Antibody substitutions against a Pseudomonadaceae response regulatory domain

Target, a response regulatory domain-containing protein from Pseudomonadaceae: MSQNNFLSEEELEALREITETPVRRPVILLVDDDEDVLAEMRELIETAEIDCLTASSAAEALRRITRDESSIDLLVTDLNMEGEGSGLDLVRELNLIGTFLPIIVLSGQAATRDVIEAMRLNVLDFMLKPVEPAYFLRVLSRSL

Starting antibody Fv: VH: QVQLVESGPGRVKPSQTLSLTCTVSGDSVSNKDPDWNWIRQPAGKELEWIGRIDYREKTNYNPSLKSRVTISVDRSKNEFSLTLNSVTAADTAVYFCGRDQGSNFFDYWGQGTLVTVSS VL: AIQMTQSPSTLSASVGDRVTITCRASQDVFISVAWYQQKPGKAPKLLIYDASNLQSGVPTRFSGSGSGTEFTLTISSLQPDDFASYYCQQALGPPTFGRGTKVEIK

Folding the sequences together gives this model.
């Protein structure tokens, strides 16, 4: 009965999402040691009306999170940064200090060990690079 | 290529308000990654971070100064400013503006401006 | 606030000497430490970031090391241009600086 008034179930859900949209733009911290990748992915993220901050190392990311914890909504970090497993090191440090920041991990390599370790650290999602743009943006949207 | 230039009065009377402006060239106060900082140094003493502002106009202040400090930005002039209320002789220092790229490391500094608090 | 205890406060050295300056953080700051050089009447200049990374344009005779709570700045062979004050700074929390080390000619 209720699903067939004048709007479909999907249309009702869409309206609910629109009316619940936050006043401020979401903020993502994007972490990768390759500046060209940072620039390219920042451009993609910002097409979705998401503010994108960048960090080029785990240490830089940790500092930015520590000073801006309540102002960052999502962390997106590459696993394969300078030093072995440096993206995983960042996630480990964040867990040790007890942050509640949601984390998405990206990897250019499909290493089973990295996937298992990321799952143990309670990351929100794990994605392989290169990411398909539309799919990536959908993952970001549902994670914010 | 990035330059920061402090400006403002060199002398302020006790209990009054110190106001300084930093003019930015070679970069933009509207860019998302940089933070725009004020740092001071009393004669022969250690550097003290005052606070910063980012593109969202989000501010962070040194806890020891927080009750007296306001930092603001003027995007049309590509400037950011410091206001410090109720100054005393202890606020006499060289005031620097500084940029960091989200790192809390200051890679560009202005030349500094001396502010003397005296009657 | 994270305190940075820097030593020595003054150091007398000759050109060619190896100079070492130390800094101790009151709590673990990982590698989030920078070193600055300051000459009289001038702004500080960033030398080292993330404990050991040399800033672009800084001579290779400058090096940094440390992690956690103990950090050092080393000048391998002191040059006339290196007589200045040096400051460490932690960057993990609200930025705080050491009291400085003045390197003077012997």
């Amino acid at each position: 009965m209720s699903q067939n008034n004048f709007l479909s179930e999907e249309e009702l859900e869409a309206l609910r999402e629109i009316t619940e949209t936050p006043v401020r733009r979401p903020v993502i911290l994007l972490v990768d040691d390759d500046e060209d990748v940072l620039a390219e992915m920042r451009e993609l993220i910002e097409t979705a009306e998401i503010d994108c901050l960048t960090a080029s190392s785990a240490a830089e990311a940790l500092r930015r999170i520590t000073r801006d914890e309540s102002s960052i909504d999502l962390l997106v970090t590459d696993l394969n940064m300078e030093g072995e497993g440096s993206g995983l090191d960042l996630v480990r440090e964040l867990n040790l200090i007890g942050t509640f920041l949601p984390i998405i991990v990206l990897s250019g390599q499909a290493a089973t060990r990295d996937v298992i370790e990321a799952m143990r650290l309670n990351v929100l999602d794990f994605m392989l690079k290169p990411v398909e743009p539309a799919y990536f943006l959908r993952v970001l949207s549902r994670s914010l | 290529q990035v330059q920061l230039v402090e400006s403002g009065p060199g002398r302020v009377k006790p209990s009054q308000t110190l106001s300084l402006t930093c003019t930015v060239s070679g970069d933009s106060v509207s860019n998302k990654d940089p933070d725009w900082n004020w740092i001071r140094q009393p004669a022969g003493k250690e550097l003290e971070w005052i606070g910063r502002i980012d593109y969202r106009e989000k501010t962070n202040y040194n806890p020891s100064l927080k009750s007296r400090v306001t930092i603001s930005v003027d995007r049309s002039k590509n400037e950011f400013s410091l206001t410090l209320n109720s100054v005393t002789a202890a606020d006499t220092a060289v005031y620097f503006c500084g940029r960091d790229q989200g790192s809390n490391f200051f890679d560009y500094w202005g030349q500094g401006t001396l502010v003397t608090v005296s009657s | 606030a994270i305190q940075m205890t820097q030593s020595p406060s003054t150091l007398s050295a000759s050109v060619g000497d190896r100079v070492t300056i130390t800094c101790r953080a009151s709590q673990d700051v990982f590698i989030s430490v920078a070193w600055y050089q300051q000459k009289p009447g001038k702004a500080p200049k960033l030398l080292i970031y993330d404990a050991s990374n040399l800033q672009s344009g800084v001579p290779t005779r400058f090096s940094g090391s440390g992690s956690g709570t103990e950090f050092t700045l080393t000048i391998s062979s002191l040059q006339p241009d290196d007589f200045a004050s040096y400051y460490c700074q932690q960057a993990l929390g609200p930025p705080t600086f050491g009291r400085g080390t003045k390197v003077e000619i012997k």

The site ran from Arg42 and Glu46 on a target helix, across the strand from Asp51 to Thr54, to a helical stretch bearing Ala59, Leu62, Arg63, Arg64, Arg67, Asp68 and Ser71. Antibody residues are marked HC (heavy chain) or LC (light chain) and numbered sequentially along each chain; unmarked residues belong to the target. All structures and binding effects were evaluated by computer modelling, and none was measured. Each mutant was made from, and compared with, the best design so far, called the parent.

1. The LC p.Asp50Tyr mutant was predicted to bind the target far less avidly than the parent. LC Asp50, in CDR-L2, had formed a salt bridge with Arg63. The mutant could not be placed reliably on the target, so its contacts were unknown. Tyrosine is bulky and neutral, and the loss of a negative partner for the arginine was a likely cause. The starting design remained the parent.

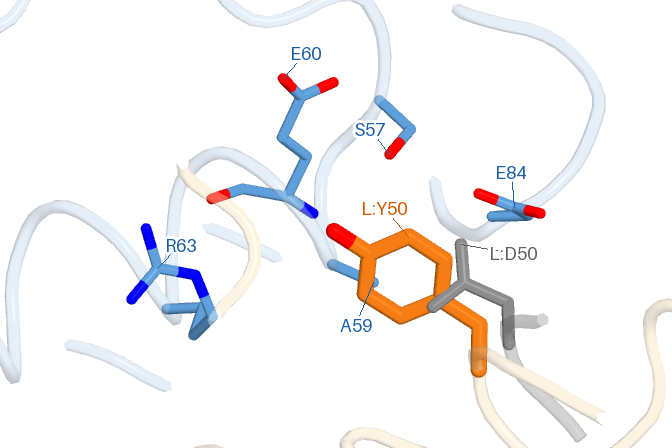
LC p.Asp50Tyr near Ala59, Glu60, Arg63 and Glu84, with the old side chain in gray, the new one in orange and target residues in blue. The close-ups each come from a single predicted structure, whose polar contacts are dashed; the text follows the consensus of the predictions, so the two can differ.

2. The model suggested that HC p.Ser103Asn/LC p.Ala91Pro left affinity lower than before. In the parent, HC Ser103 of CDR-H3 had a backbone hydrogen bond with Arg63, which LC Ala91 of CDR-L3 only grazed. No trustworthy pose emerged for the mutant. A larger side chain or a rigid proline might have disturbed the loops around that arginine, but their effects could not be separated. Neither was kept.

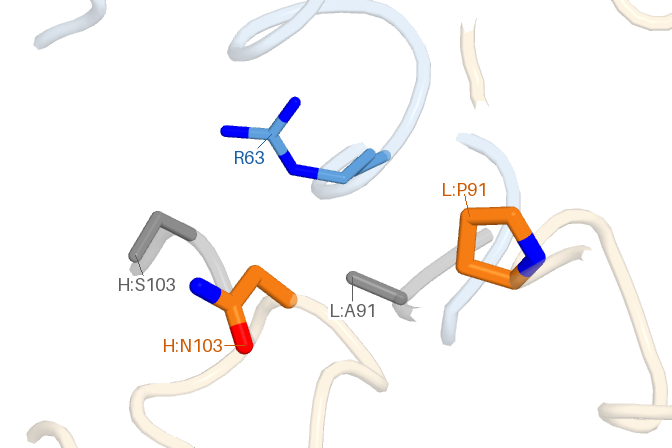
HC p.Ser103Asn and LC p.Ala91Pro with Arg63.

3. For HC p.Asn60Asp/LC p.Ala91Gly, the prediction was that binding went up. HC Asn60, in CDR-H2, had lain at the fringe of Arg67 and Asp68, and the new aspartate sat near the like charge of Asp68, normally an unfavorable arrangement. LC Gly91 brushed Arg63 much as alanine had. These contacts did not explain the gain, and neither substitution could be credited alone. The double mutant became the parent.

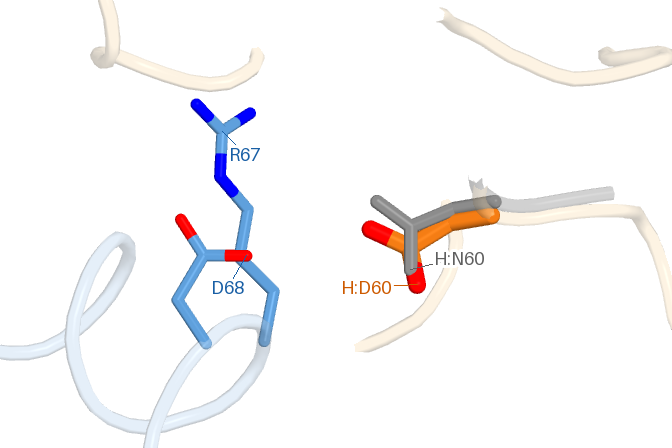
HC p.Asn60Asp with Arg67 and Asp68.

4. The HC p.Asp33Lys/HC p.Asp35Gly mutant was expected to bind much less avidly than the parent. Within CDR-H1, HC Asp33 had formed salt bridges with Arg42 and Arg64 and hydrogen bonds with Thr54, while HC Asp35 had paired with Arg67. The mutant's pose was uncertain. Bringing a positive charge toward these arginines while removing acidic partners plausibly spoiled the charge match, although the share of each substitution was unknown. Both were discarded.

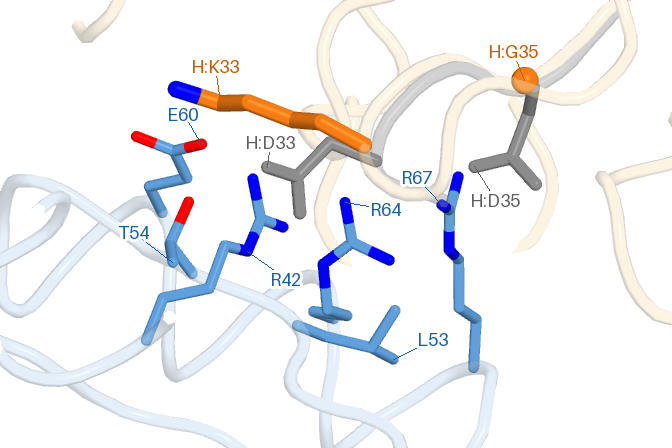
HC p.Asp33Lys/HC p.Asp35Gly laid onto the parent's pose, with Arg42, Thr54, Arg64 and Arg67.

5. According to the model, HC p.Ser103Ile lowered affinity. Isoleucine preserved the backbone hydrogen bond with Arg63 but gave up the serine's packing against Glu60. Farther away, HC Asp33 lost its hydrogen bonds with Thr54, and HC Lys32 no longer rested on Asp51. A branched hydrophobic side chain probably fitted this polar spot poorly and shifted the neighboring loop. Serine was retained.

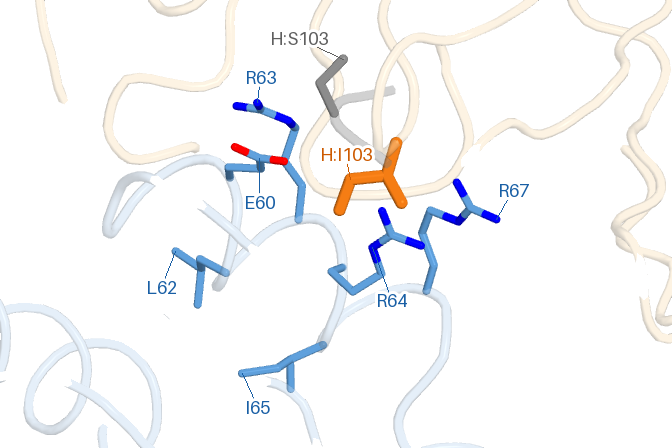
HC p.Ser103Ile with Glu60, Arg63, Arg64 and Arg67.

6. The computed call for LC p.Pro94Asp was stronger binding. Neither proline nor aspartate at this CDR-L3 position made lasting contact with the target, so the contacts offered no explanation. A change in loop flexibility or a distant attraction to the site's arginines was possible, but speculative. The substitution was carried forward.

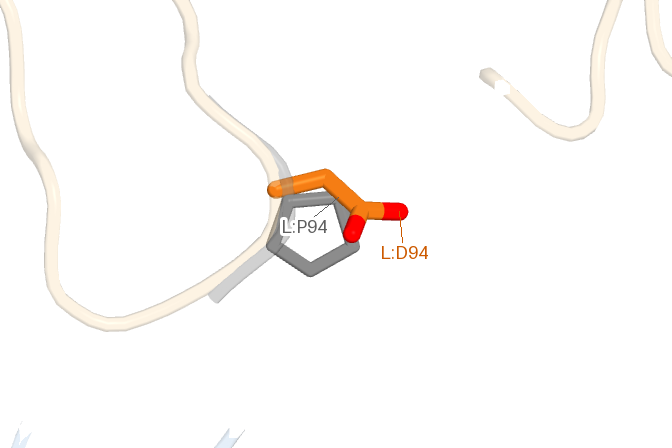
LC p.Pro94Asp, with no target residue close enough to be drawn.

7. The HC p.Tyr55Phe mutant was predicted to bind less avidly than the parent. HC Tyr55, in CDR-H2, had both packed against Asp51 and hydrogen-bonded to it. Phenylalanine kept the packing and reached Leu53, but had no hydroxyl to offer the carboxylate. Even a new salt bridge from HC Lys32 to Asp51 did not compensate, though that lysine also approached the like charge of Arg25. The hydroxyl appeared to matter, and tyrosine stayed.

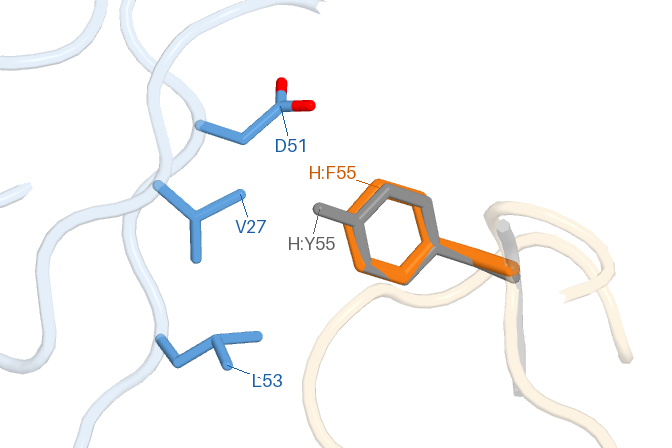
HC p.Tyr55Phe with Val27, Asp51 and Leu53.

8. The model suggested that HC p.Val29Ile left affinity about where it was. This CDR-H1 position had no persistent contact with the target before or after. An extra methylene group away from the interface was apparently tolerated without benefit, and the parent was unchanged.

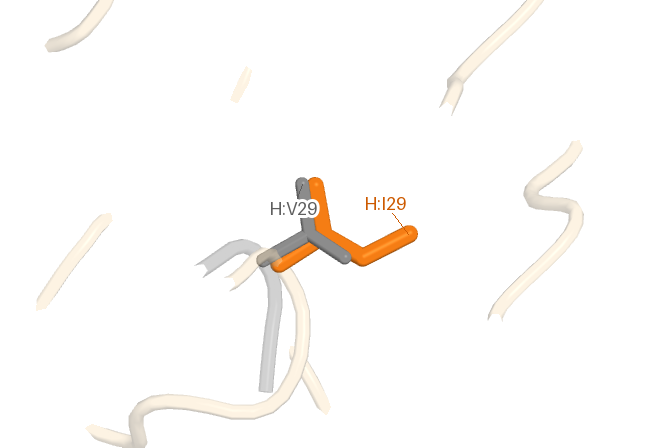
HC p.Val29Ile, with no target residue within drawing range.

9. For LC p.Phe30Lys, predicted binding went up. The phenylalanine in CDR-L1 had leaned on Ala59, whereas lysine formed a salt bridge with Glu93. A long, flexible, positive side chain could reach an acid at the edge of the site, and that pairing seemed worth more than an aromatic ring against a small alanine. This mutant became the parent.

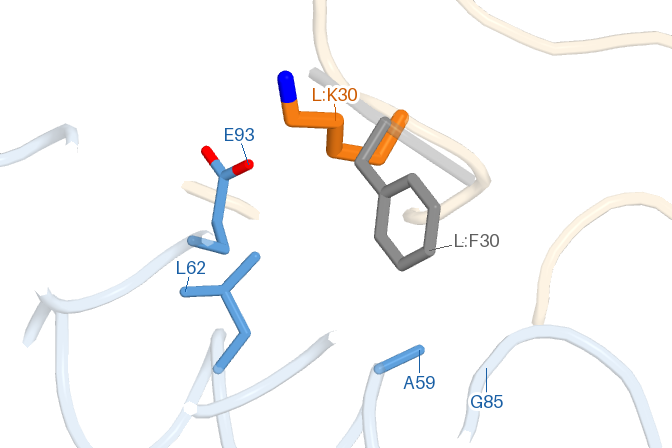
LC p.Phe30Lys with Ala59, Leu62 and Glu93.

10. The HC p.Asp100Thr/LC p.Lys30Ile mutant was expected to bind far less avidly than the parent. HC Asp100, in CDR-H3, had formed a salt bridge with Arg67, but threonine made no stable contact. LC Ile30 abandoned the bridge to Glu93 and only skimmed Leu62. The backbone hydrogen bond between HC Ser103 and Arg63 also disappeared. Losing charge pairs on both chains probably explained the drop, which could not be divided between them. Neither substitution was kept.

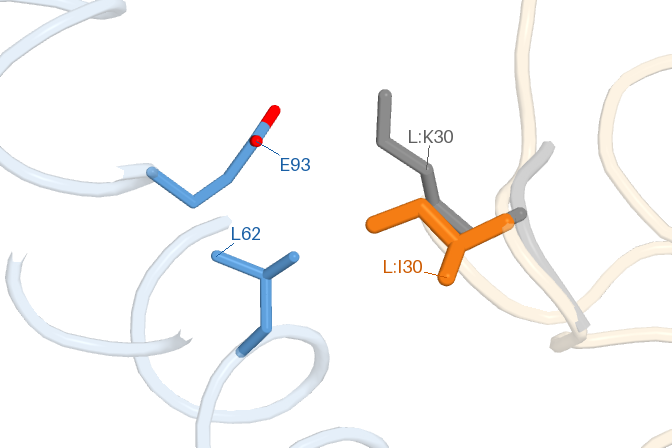
LC p.Lys30Ile with Leu62 and Glu93.

11. In the model, HC p.Gly102Ser left affinity lower than before. This CDR-H3 glycine had lightly touched Glu60, Arg64 and Arg67; serine remained near only Glu60, and HC Asp33 lost its packing on Thr54. Glycine needs little room and allows unusual backbone angles, either of which may have helped the loop settle against the helix. It was retained.

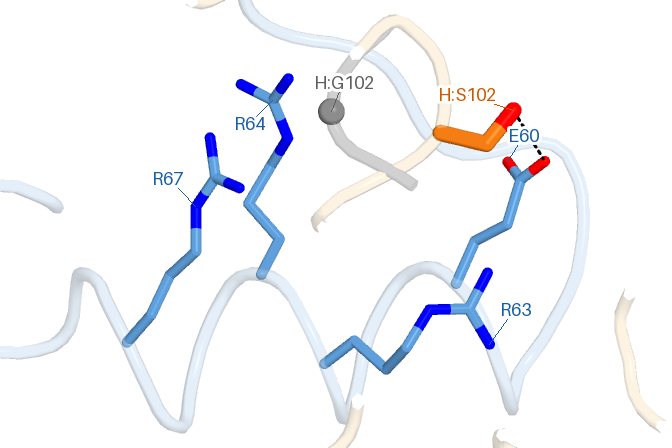
HC p.Gly102Ser with Glu60, Arg63, Arg64 and Arg67.

12. The computed call for HC p.Asp100Arg/HC p.Ser103Thr was sharply weaker binding. HC Arg100 lay against Arg67, replacing a salt bridge with facing positive charges. HC Thr103 kept the backbone bond with Arg63 but lost the packing on Glu60. Other pairings shifted, with Asp68 exchanging HC Lys58 for HC Arg52. Repulsion was a plausible cause, although threonine, branched like the earlier isoleucine, might also have contributed. The parent stood.

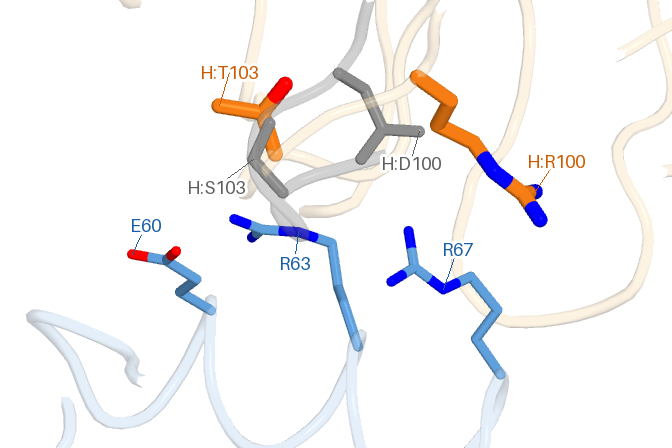
HC p.Asp100Arg/HC p.Ser103Thr with Glu60, Arg63 and Arg67.

13. The HC p.Lys32Ile mutant was predicted to bind less avidly than the parent. This CDR-H1 lysine had formed a salt bridge with Glu46 and lain against Asp51. Isoleucine packed on Leu53 instead. As with HC Phe55, hydrophobic contact with that leucine seemed a poor exchange for a polar bond to a nearby acid. Lysine was kept.

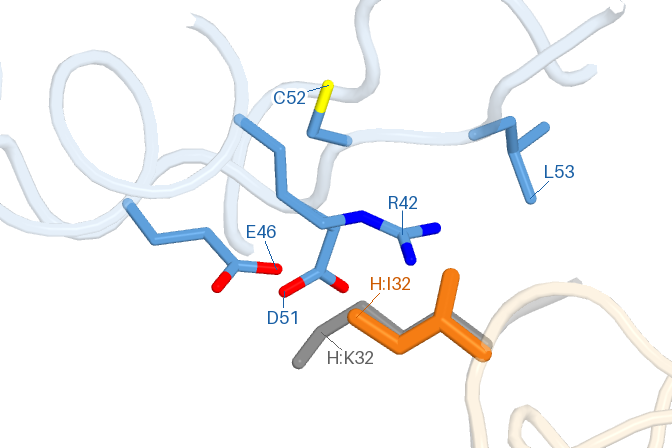
HC p.Lys32Ile with Glu46, Asp51 and Leu53.

14. The model suggested that HC p.Arg56Glu left affinity much lower than before. From CDR-H2, the arginine had made a salt bridge with Asp68 and a hydrogen bond to the backbone of Ser71. Glutamate made neither and sat close to Asp51. Reversing the charge among these acids probably turned attraction into repulsion, and the mutant was set aside.

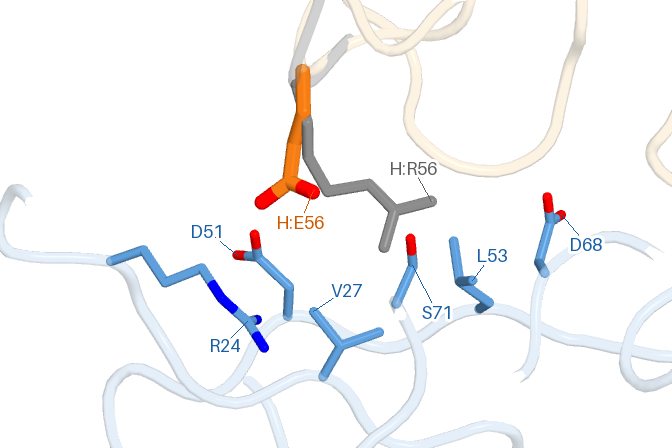
HC p.Arg56Glu with Asp51, Asp68 and Ser71.

15. For HC p.Asp33Gln/HC p.Asp100Glu, the prediction was that binding went up. HC Gln33 gave up the salt bridges with Arg42 and Arg64, but hydrogen-bonded to Arg42 and Thr54 and packed on Leu53. The longer HC Glu100 preserved the bridge to Arg67. CDR-H3 also engaged the helix more fully: HC Gly102 gained a backbone hydrogen bond with Arg63, while HC Ser103 packed on Arg64 and hydrogen-bonded to Arg67. Better seating of this loop may have produced the gain, though neither substitution was tested alone. Both entered the parent.

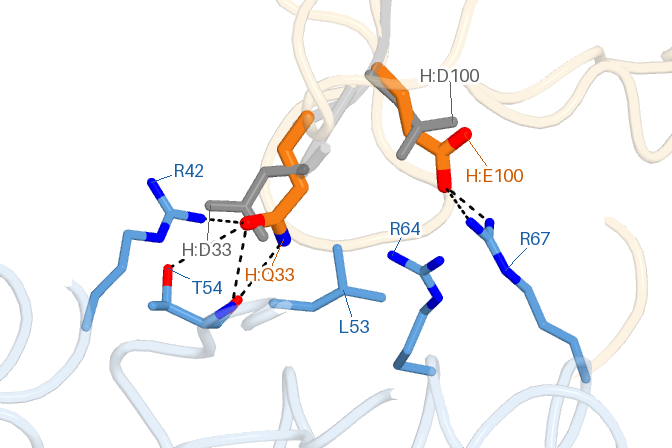
HC p.Asp33Gln/HC p.Asp100Glu with Arg42, Leu53, Thr54, Arg64 and Arg67.

16. The LC p.Asp50Asn mutant was expected to bind far less avidly than the parent. Asparagine replaced the salt bridge to Arg63 with hydrogen bonds to Arg63 and Glu84. HC Gly102 lost its backbone bond with Arg63, and HC Ser103 its packing on Arg64. Since an amide of nearly the same size fared poorly, as tyrosine had, the negative charge itself was probably what counted. Aspartate was retained.

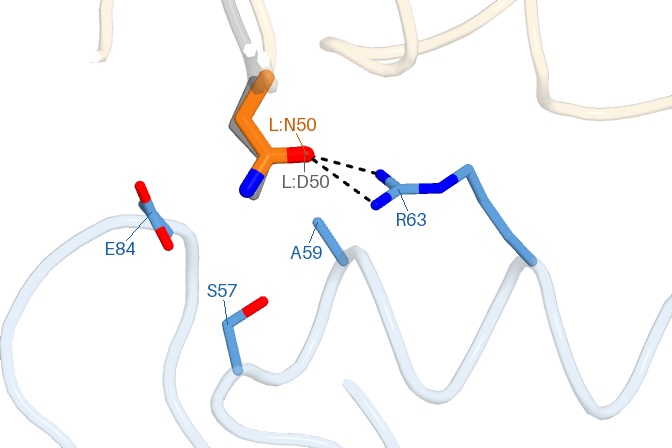
LC p.Asp50Asn with Ala59, Arg63 and Glu84.

The best design overall was mutant 15, which carried HC p.Asp33Gln/p.Asn60Asp/p.Asp100Glu and LC p.Phe30Lys/p.Ala91Gly/p.Pro94Asp. It had a confidently modelled interface and was predicted to bind far better than the starting antibody.

Final Fv: VH: QVQLVESGPGRVKPSQTLSLTCTVSGDSVSNKQPDWNWIRQPAGKELEWIGRIDYREKTDYNPSLKSRVTISVDRSKNEFSLTLNSVTAADTAVYFCGREQGSNFFDYWGQGTLVTVSS VL: AIQMTQSPSTLSASVGDRVTITCRASQDVKISVAWYQQKPGKAPKLLIYDASNLQSGVPTRFSGSGSGTEFTLTISSLQPDDFASYYCQQGLGDPTFGRGTKVEIK

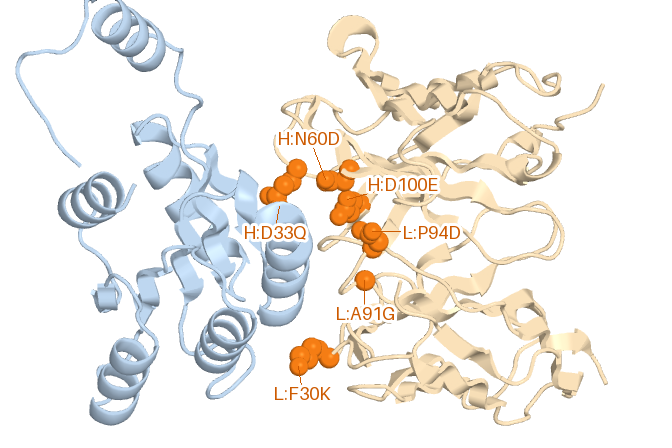
The whole final complex, with the target in pale blue, the antibody in pale orange and side chains that differ from the start as orange spheres.

Taken together, the predictions favored a binder that matched the target's charges locally. Arg63 called for an acid at LC position 50, and Arg67 was met by acids at HC positions 35 and 100, although those were changed only in double mutants. Around this basic center, the model preferred positive side chains: HC Lys32 for Glu46, LC Lys30 for Glu93, and HC Arg56 beside Ser71, with HC Lys58 pairing with Asp68 in the final complex.

The predictions also favored the hydroxyl of HC Tyr55 for Asp51 and small residues, HC Gly102 and HC Ser103, against the arginine-rich helix. At HC position 33, a neutral glutamine that hydrogen-bonded to Arg42 and Thr54 could serve in place of an acid, at least alongside HC Glu100. The changes to avoid, by these predictions, were neutralizing the partners of Arg63 and Arg67, reversing charges at the interface, enlarging HC positions 102 and 103, and trading polar bonds for hydrophobic contact with Leu53.